The target is Ribonuclease VapC from an unclassified member of the Halobacteriales, and the binder is a nanobody. Residues in both chains are numbered sequentially along the sequences shown.

Target sequence: MKLLLDTNTLIASISEQNAAAERLLDADHDFCVALLSLMELRTVLTKKKQLEQSRVEQIIDGIAARTDVYALEREDALRAYRRQTDTLLYPIDCLLFSLADGIDAELVTFDTELQDAGAVAPGAVS

Starting nanobody: QVQLVESGGGLVQVGGSLRLSCVVSGSIDSLDLLGWYRQAPGKRREMVADILGYAFAKYAGSVKGRFTISRDNAKKTSYLQMNNVKPEDTGVYYCRLLGRGDYWGQGTQVTVSS

Modelled complex:
Amino acid sequence: MKLLLDTNTLIASISEQNAAAERLLDADHDFCVALLSLMELRTVLTKKKQLEQSRVEQIIDGIAARTDVYALEREDALRAYRRQTDTLLYPIDCLLFSLADGIDAELVTFDTELQDAGAVAPGAVS
Amino acid sequence: QVQLVESGGGLVQVGGSLRLSCVVSGSIDSLDLLGWYRQAPGKRREMVADILGYAFAKYAGSVKGRFTISRDNAKKTSYLQMNNVKPEDTGVYYCRLLGRGDYWGQGTQVTVSS
């Protein structure tokens, strides 16, 4: 399956010992990451974990080497705008759903609000 | 100061299995990249497998499906499980830790015999 991973799932995969993330990433799927999620992860690593720039670059490069990285296109943004009008989700979450639709991927996340909106929990992926 | 010590190398028959271990002395971080490389005589050192954090493993095409990398941070150890080995798997295997610095072990010899 084609699976779009959000920033929280990336964090759980690299910095936490999380059995659901480990099982997900051991399975034979196509893992995708939004470029936006890598930028968000960079902010978490530099600001929250206070890692040096060179370490952060190594981690981001490592994820990019192991996943398919997608940038948002204008059409993705227009779909996200329409979704935001119909929901109470944050703009970034709407962008992730729109990108997932555009690349024919399932959005995978530990975030329960996003799961309630149609994303798939890491432990629920078959 | 970080030092890496490989063990578990040796002679193994074609189709057999071998498990390599790399013990890290010093500190290890869940965000460190742990890897295994190999070098056959007259060839460049090549990546065999590495793992970012606990879950993001990557494999060379020639070993995918036969080799498995894992880590146990409590024991400060990286493992390479080598199954269904082939003659082309012969070489010196080096473990690597890439984090706050870039550290390599001294290597362990693996020889696959028919």

Every structure and every binding outcome described here is computed, not measured, and should be read as a model's prediction rather than an experimental finding.

The first mutant carries Leu31Trp in CDR1, and its predicted binding is improved over the starting design. Leu31 packs on the target's Ile14, Ser15 and Ile59. Trp31 keeps all three and extends to Ile11 and Leu45. The likely reason is size: a large aromatic side chain covers more of this nonpolar patch than leucine can. Nearby, the backbone hydrogen bond from the binder's Tyr54 moves from the target's Ser13 to Ile14. Leu31Trp is carried forward as the running best.

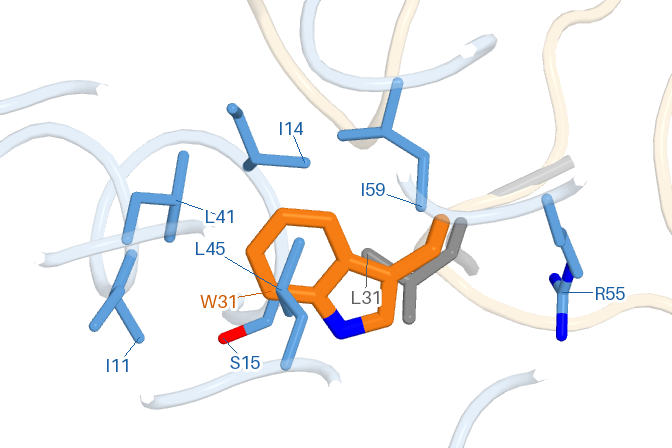
Close-up of Leu31Trp, with the old side chain in gray, the new one in orange and target residues including Ile11, Ile14, Leu45 and Ile59 in blue. Only one of the repeated predictions is pictured each time, with dashes for its possible hydrogen bonds; some don't hold up in repeat predictions, and the text doesn't count them.

The second mutant adds Leu52Asp in CDR2, which is expected to hurt binding badly. In the running best, Leu52 packs on the target's Ile14 and Gly62. With Asp52 the model no longer places the complex with confidence, so there are no new contacts to interpret. A plausible cause is charge, since a carboxylate gains little beside a residue like Ile14. The running best keeps Leu52.

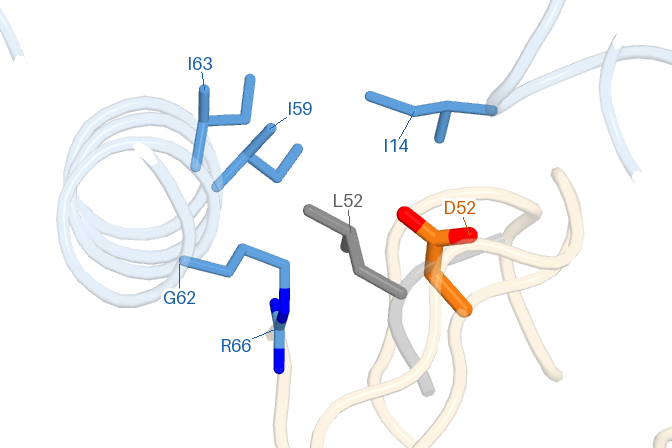
Close-up of Leu52Asp, laid onto the earlier design's pose, near the target's Ile14, Ile59, Gly62, Ile63 and Arg66.

Next comes Gly53Ser, also in CDR2, and again predicted binding is strongly reduced. Gly53 has only a slight contact with the target's Ile14, yet the serine variant yields no reliable pose. Serine is larger than glycine, and this stretch of the loop may have no room for a side chain, though the contacts cannot confirm it. Gly53 stays.

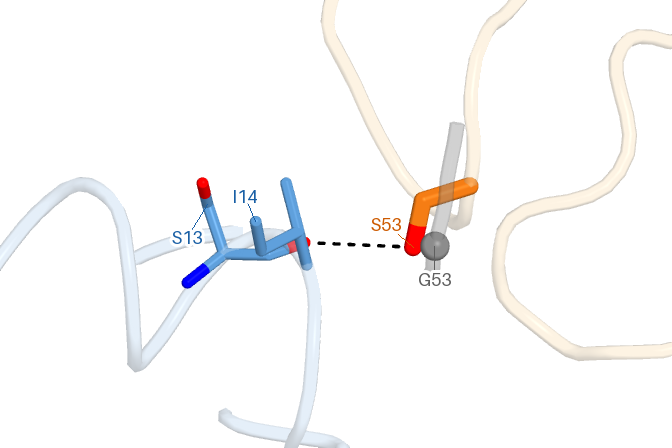
Close-up of Gly53Ser, with the target's Ser13 and Ile14.

Trp31Met returns to the CDR1 position changed first, and it is expected to reduce affinity. Met31 still packs on the target's Ile14, Ser15 and Ile59 and picks up Leu51, but it loses Ile11 and Leu45. The Tyr54 backbone hydrogen bond also returns to Ser13. Methionine is nonpolar too, so the deficit probably reflects the loss of tryptophan's broad aromatic surface. Trp31 remains in the running best.

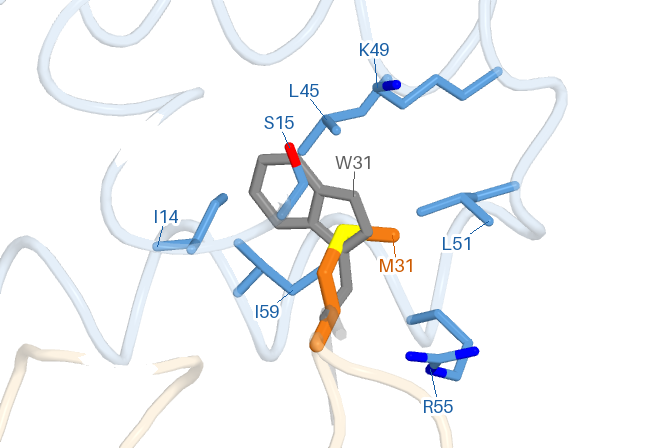
Close-up of Trp31Met, with target residues including Ile14, Leu45, Leu51 and Ile59.

In the fifth mutant, Leu52Phe, predicted binding is reduced. The phenylalanine packs on the target's Ile59 and Arg66 instead of Ile14 and Gly62, and the binder's Ala55 loses its packing on Glu22. Both side chains are nonpolar, so size is the likelier problem: the bulkier ring seems not to settle where leucine does. The running best is unchanged.

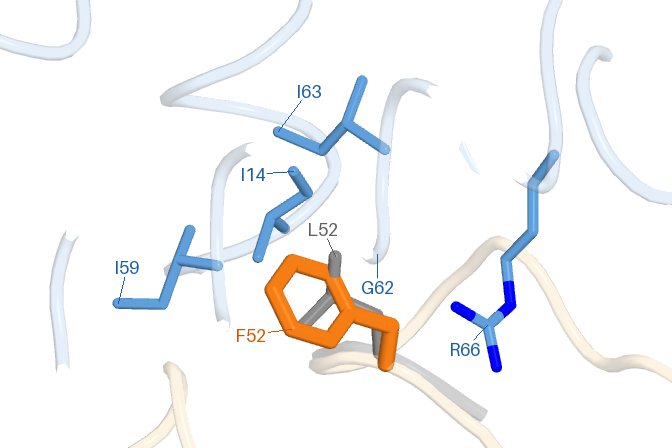
Close-up of Leu52Phe, with the target's Ile14, Ile59, Gly62, Ile63 and Arg66.

Phe56Tyr, in CDR2, is expected to hurt binding severely. Phe56 packs on the target's Ile14, Leu25, Arg66 and Thr67, while its backbone hydrogen-bonds to Arg66. Tyrosine differs only by a hydroxyl, but the model loses confidence in the complex. One inference is that a polar group is poorly tolerated in this largely nonpolar setting. Phe56 is retained.

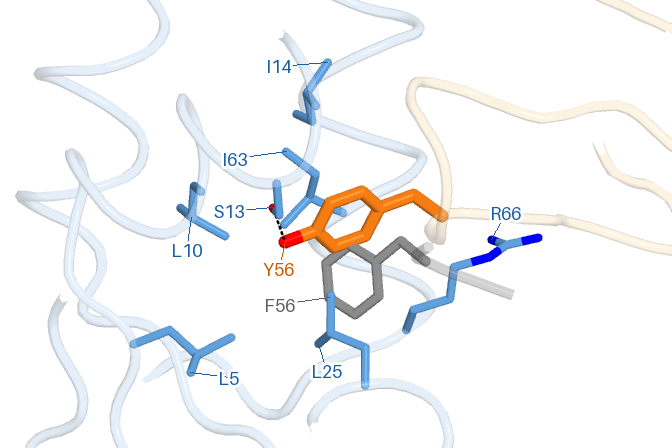
Close-up of Phe56Tyr, with target residues including Leu10, Ile14, Leu25, Ile63 and Arg66.

With Tyr54Asn in CDR2, predicted binding is essentially unchanged. Tyr54 packs on the target's Ser15, Glu16 and Gln17 and pairs with Ile14 through its backbone. Asn54 gives these up, but it packs on Glu22 and hydrogen-bonds to it, and the side chain of the binder's Ser30 gains a hydrogen bond to the backbone of Ile14. The new polar contacts may offset the lost packing. With no gain to carry forward, Tyr54 stays.

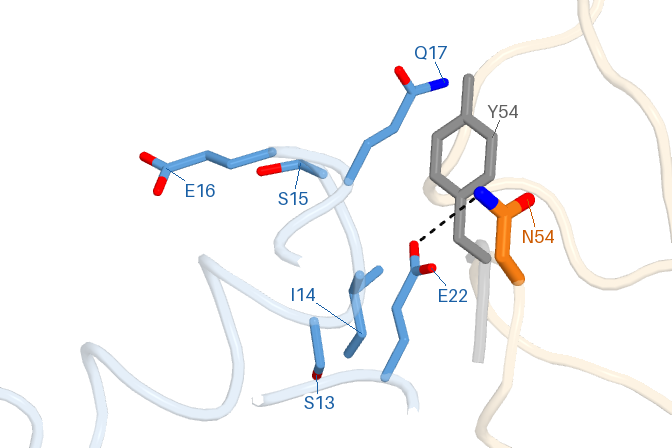
Close-up of Tyr54Asn, with target residues including Ile14, Ser15, Glu16, Gln17 and Glu22.

The eighth mutant, Ser30Ile in CDR1, also leaves predicted binding about where it was. Both the serine and the isoleucine pack on the target's Ser15. Around them, Trp31 gains Leu51 and Leu52 gains Ile59 and Ile63, while Leu52 loses Gly62 and Ala55 loses Glu22 and Leu25. These gains and losses may roughly cancel. The running best keeps Ser30.

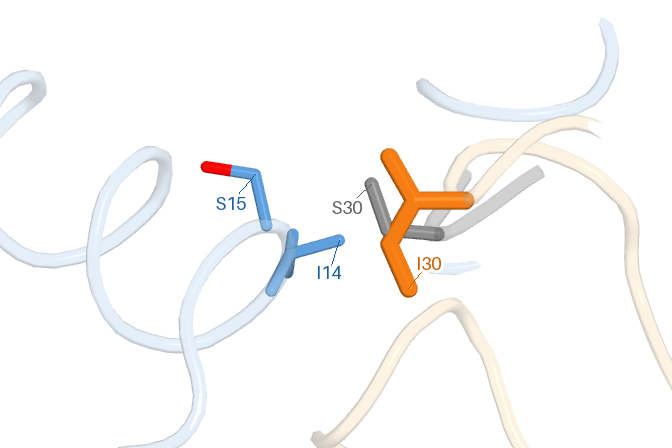
Close-up of Ser30Ile, with the target's Ile14 and Ser15.

Tyr54Leu is expected to reduce affinity. Leu54 packs only on the target's Glu22, losing the packing on Ser15, Glu16 and Gln17 as well as the backbone pairing with Ile14. Unlike asparagine, leucine has no polar group to offer the acidic Glu22, which may be why it fares worse here. Tyr54 is kept once more.

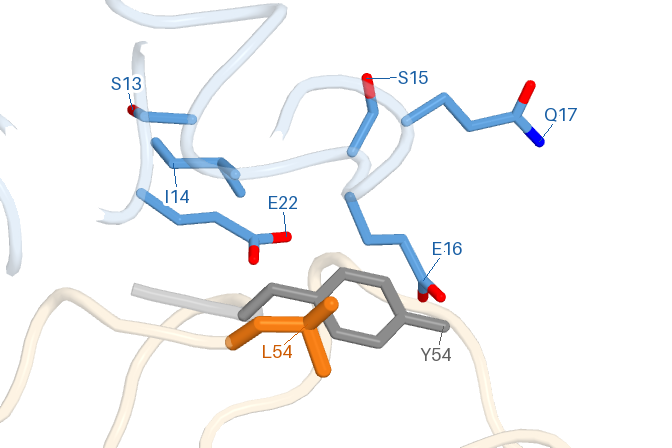
Close-up of Tyr54Leu, with target residues including Ile14, Ser15, Glu16, Gln17 and Glu22.

Ser30Leu brings a large predicted loss of binding. Leu30 packs on the target's Ser15, just as serine and isoleucine do, so the direct contact explains nothing. The binder's Arg100 does come close to the target's Arg55, and repulsion between like charges could contribute. Even so, the contacts do not fully account for so wide a gap between leucine and isoleucine. Ser30 stays in place.

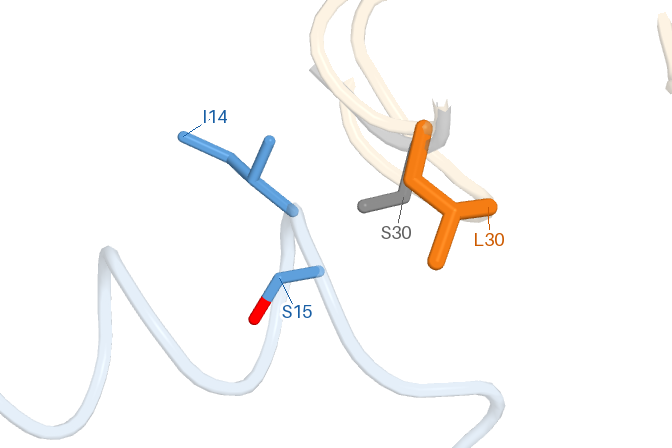
Close-up of Ser30Leu, with the target's Ile14 and Ser15.

The eleventh mutant carries Leu52Glu, and its predicted binding is far weaker. Glu52 forms a salt bridge with the target's Arg55, but the whole pose shifts. Asp29 and Asp32 of the binder lose their own salt bridges with Arg55, and Asp50 loses its salt bridge with Arg66. One new charge pair thus replaces three, a poor exchange that probably contributes to the drop. The running best retains Leu52.

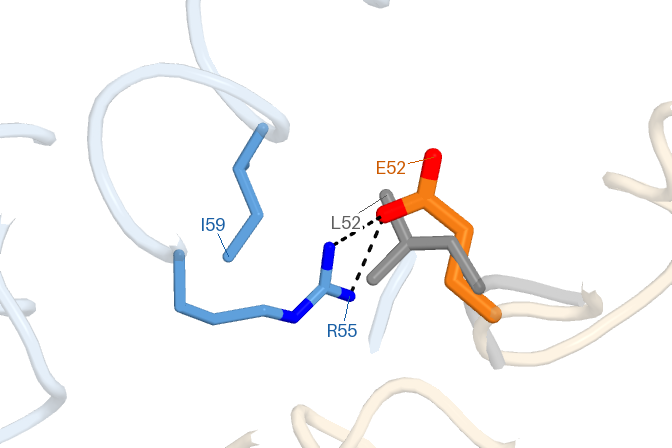
Close-up of Leu52Glu, with the old binder laid onto the new pose, near the target's Arg55 and Ile59.

Ala55His, in CDR2, is expected to enhance affinity. Ala55 packs on the target's Glu22 and Leu25. His55 packs on Ser13, Gln17, Asn18, Ala21 and Glu22, its side chain hydrogen-bonds to the backbone of Glu16 and Asn18, and its own backbone pairs with Ser13. Elsewhere, Leu52 reaches Ile63, and the binder's Lys64 forms a salt bridge with the target's Asp28. A larger, polar side chain appears to suit this mixed surface better than a methyl group. Ala55His joins Leu31Trp in the running best.

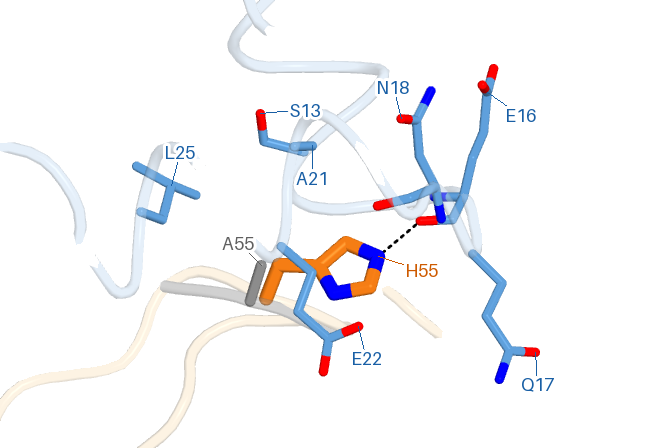
Close-up of Ala55His, with target residues including Ser13, Glu16, Asn18, Glu22 and Leu25.

Leu52Glu is now tried beside His55, and predicted binding is again strongly reduced. Leu52 here packs on the target's Ile14, Gly62 and Ile63. This time the glutamate variant has no dependable pose at all, so not even the earlier salt bridge can be assumed. Placing a negative charge among nonpolar neighbors remains the simplest explanation. The running best does not change.

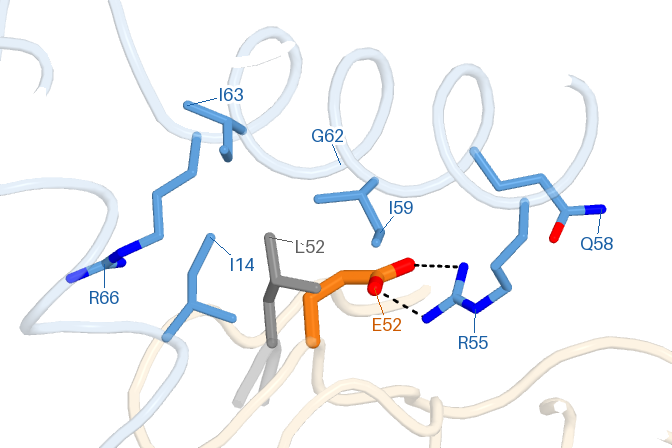
Close-up of Leu52Glu beside His55, with target residues including Ile14, Arg55, Gly62, Ile63 and Arg66.

Tyr54Ser is expected to cost a great deal of binding. Tyr54's packing on the target's Ser15, Glu16 and Gln17 shrinks to a slight touch on Glu16, and its backbone pairing with Ile14 goes. Asp29 also loses its salt bridge with Arg55, and His55 its backbone pairing with Ser13. New hydrogen bonds from Ser30 to Ile14 and from Trp31 to Arg55 do not make up the difference. Serine is polar, like asparagine, but probably too small to fill the space. Tyr54 remains.

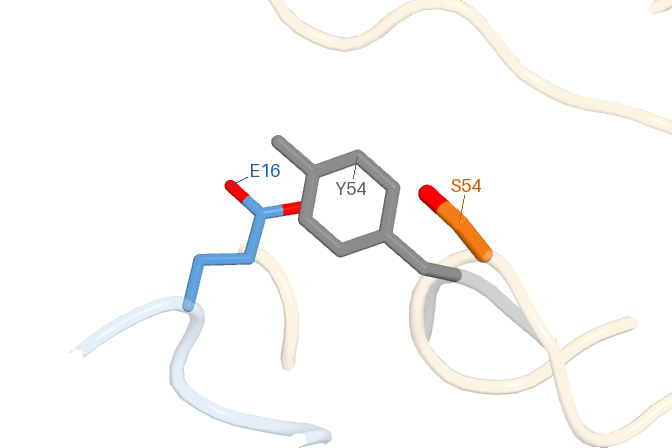
Close-up of Tyr54Ser, with the old binder laid onto the new pose, near the target's Glu16.

For Asp29Phe, in CDR1, predicted binding is reduced. Asp29 makes a salt bridge with the target's Arg55, whereas Phe29 packs on Arg55 and Leu51. The binder's Arg100 also packs on Arg55, and the backbone of Gly99 hydrogen-bonds to Gln58. The added packing seems not to repay the loss of a negative charge facing an arginine. Asp29 is kept.

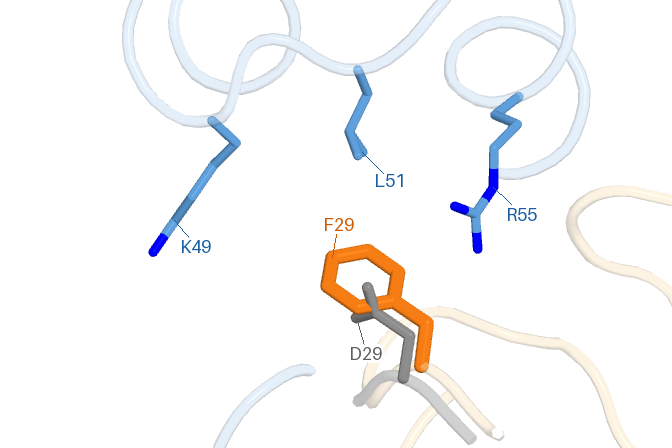
Close-up of Asp29Phe, with the target's Lys49, Leu51 and Arg55.

The sixteenth mutant carries Asp50Phe in CDR2, and predicted binding is improved. Asp50 makes a salt bridge with the target's Arg66, while Phe50 packs on Gln58, Asp61 and Gly62. The pose shifts, and Asp29 loses its salt bridge with Arg55. In return, the side chains of Ser30 and Trp31 hydrogen-bond to the backbone of Ile14 and to Ser15, respectively. The broad aromatic surface may be worth more here than the charge pair, though the shift makes its share hard to separate. Asp50Phe becomes part of the running best.

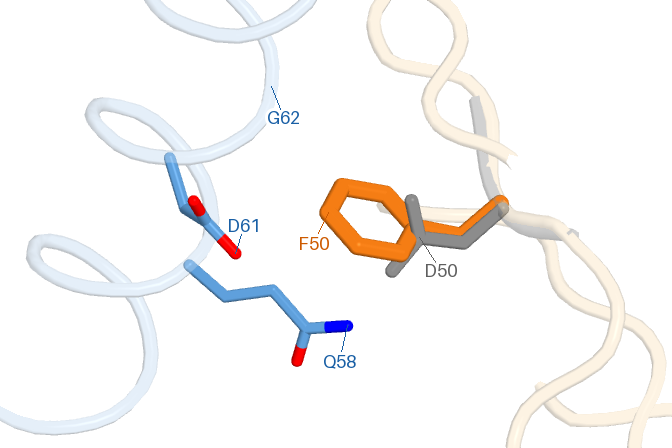
Close-up of Asp50Phe, with the old binder laid onto the new pose, near the target's Gln58, Asp61 and Gly62.

No further mutants follow, so this last one is the overall best: Leu31Trp + Asp50Phe + Ala55His. Its predicted binding is far better than that of the starting design, and the model places its interface with confidence.

Final nanobody: QVQLVESGGGLVQVGGSLRLSCVVSGSIDSWDLLGWYRQAPGKRREMVAFILGYHFAKYAGSVKGRFTISRDNAKKTSYLQMNNVKPEDTGVYYCRLLGRGDYWGQGTQVTVSS

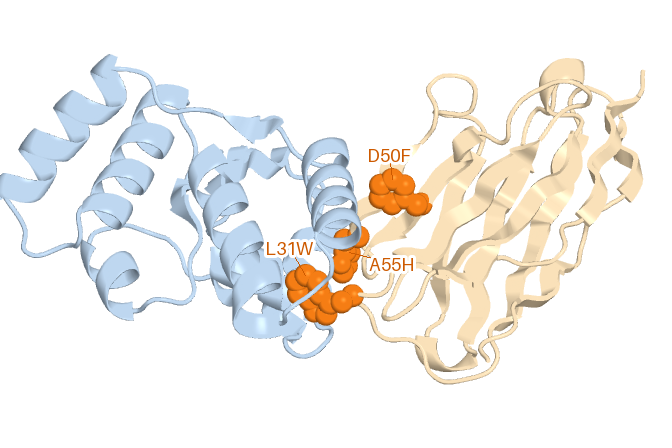
The whole final complex, with the target in pale blue, the binder in pale orange and the side chains that differ from the start shown as orange spheres.

What the predictions favor on this target is a nonpolar core with polar contacts around it. At the center, position 31 favors tryptophan over leucine or methionine, reaching the target's Ile11, Ile14, Leu45 and Ile59. Position 52 favors leucine: acids fare very badly and phenylalanine less so. Position 56 favors phenylalanine, with even tyrosine's extra hydroxyl predicted to be costly, and position 53 favors glycine over serine.

Toward the target's Glu16 and Glu22, position 54 wants a side chain with both reach and polarity. Tyrosine and asparagine are predicted to be equivalent, leucine is worse and serine much worse, although serine was tested in a later background. Position 55 favors histidine over alanine, but in the final model His55 contacts only Glu22 and Leu25, so its earlier hydrogen bonds may not be the lasting source of its benefit. Position 30 accepts serine or isoleucine but not leucine, for reasons the contacts leave unclear.

Near the target's Arg55, acidic side chains are the sensible choice. Asp32 holds the salt bridge in the final model, and Asp29 was preferred to phenylalanine before the pose shifted. An acid is not favored everywhere near an arginine, however: at position 50, phenylalanine is predicted to outdo the aspartate that paired with Arg66. The main things to avoid are charge at position 52, added polarity at 56, a side chain at 53 and lost bulk at 31.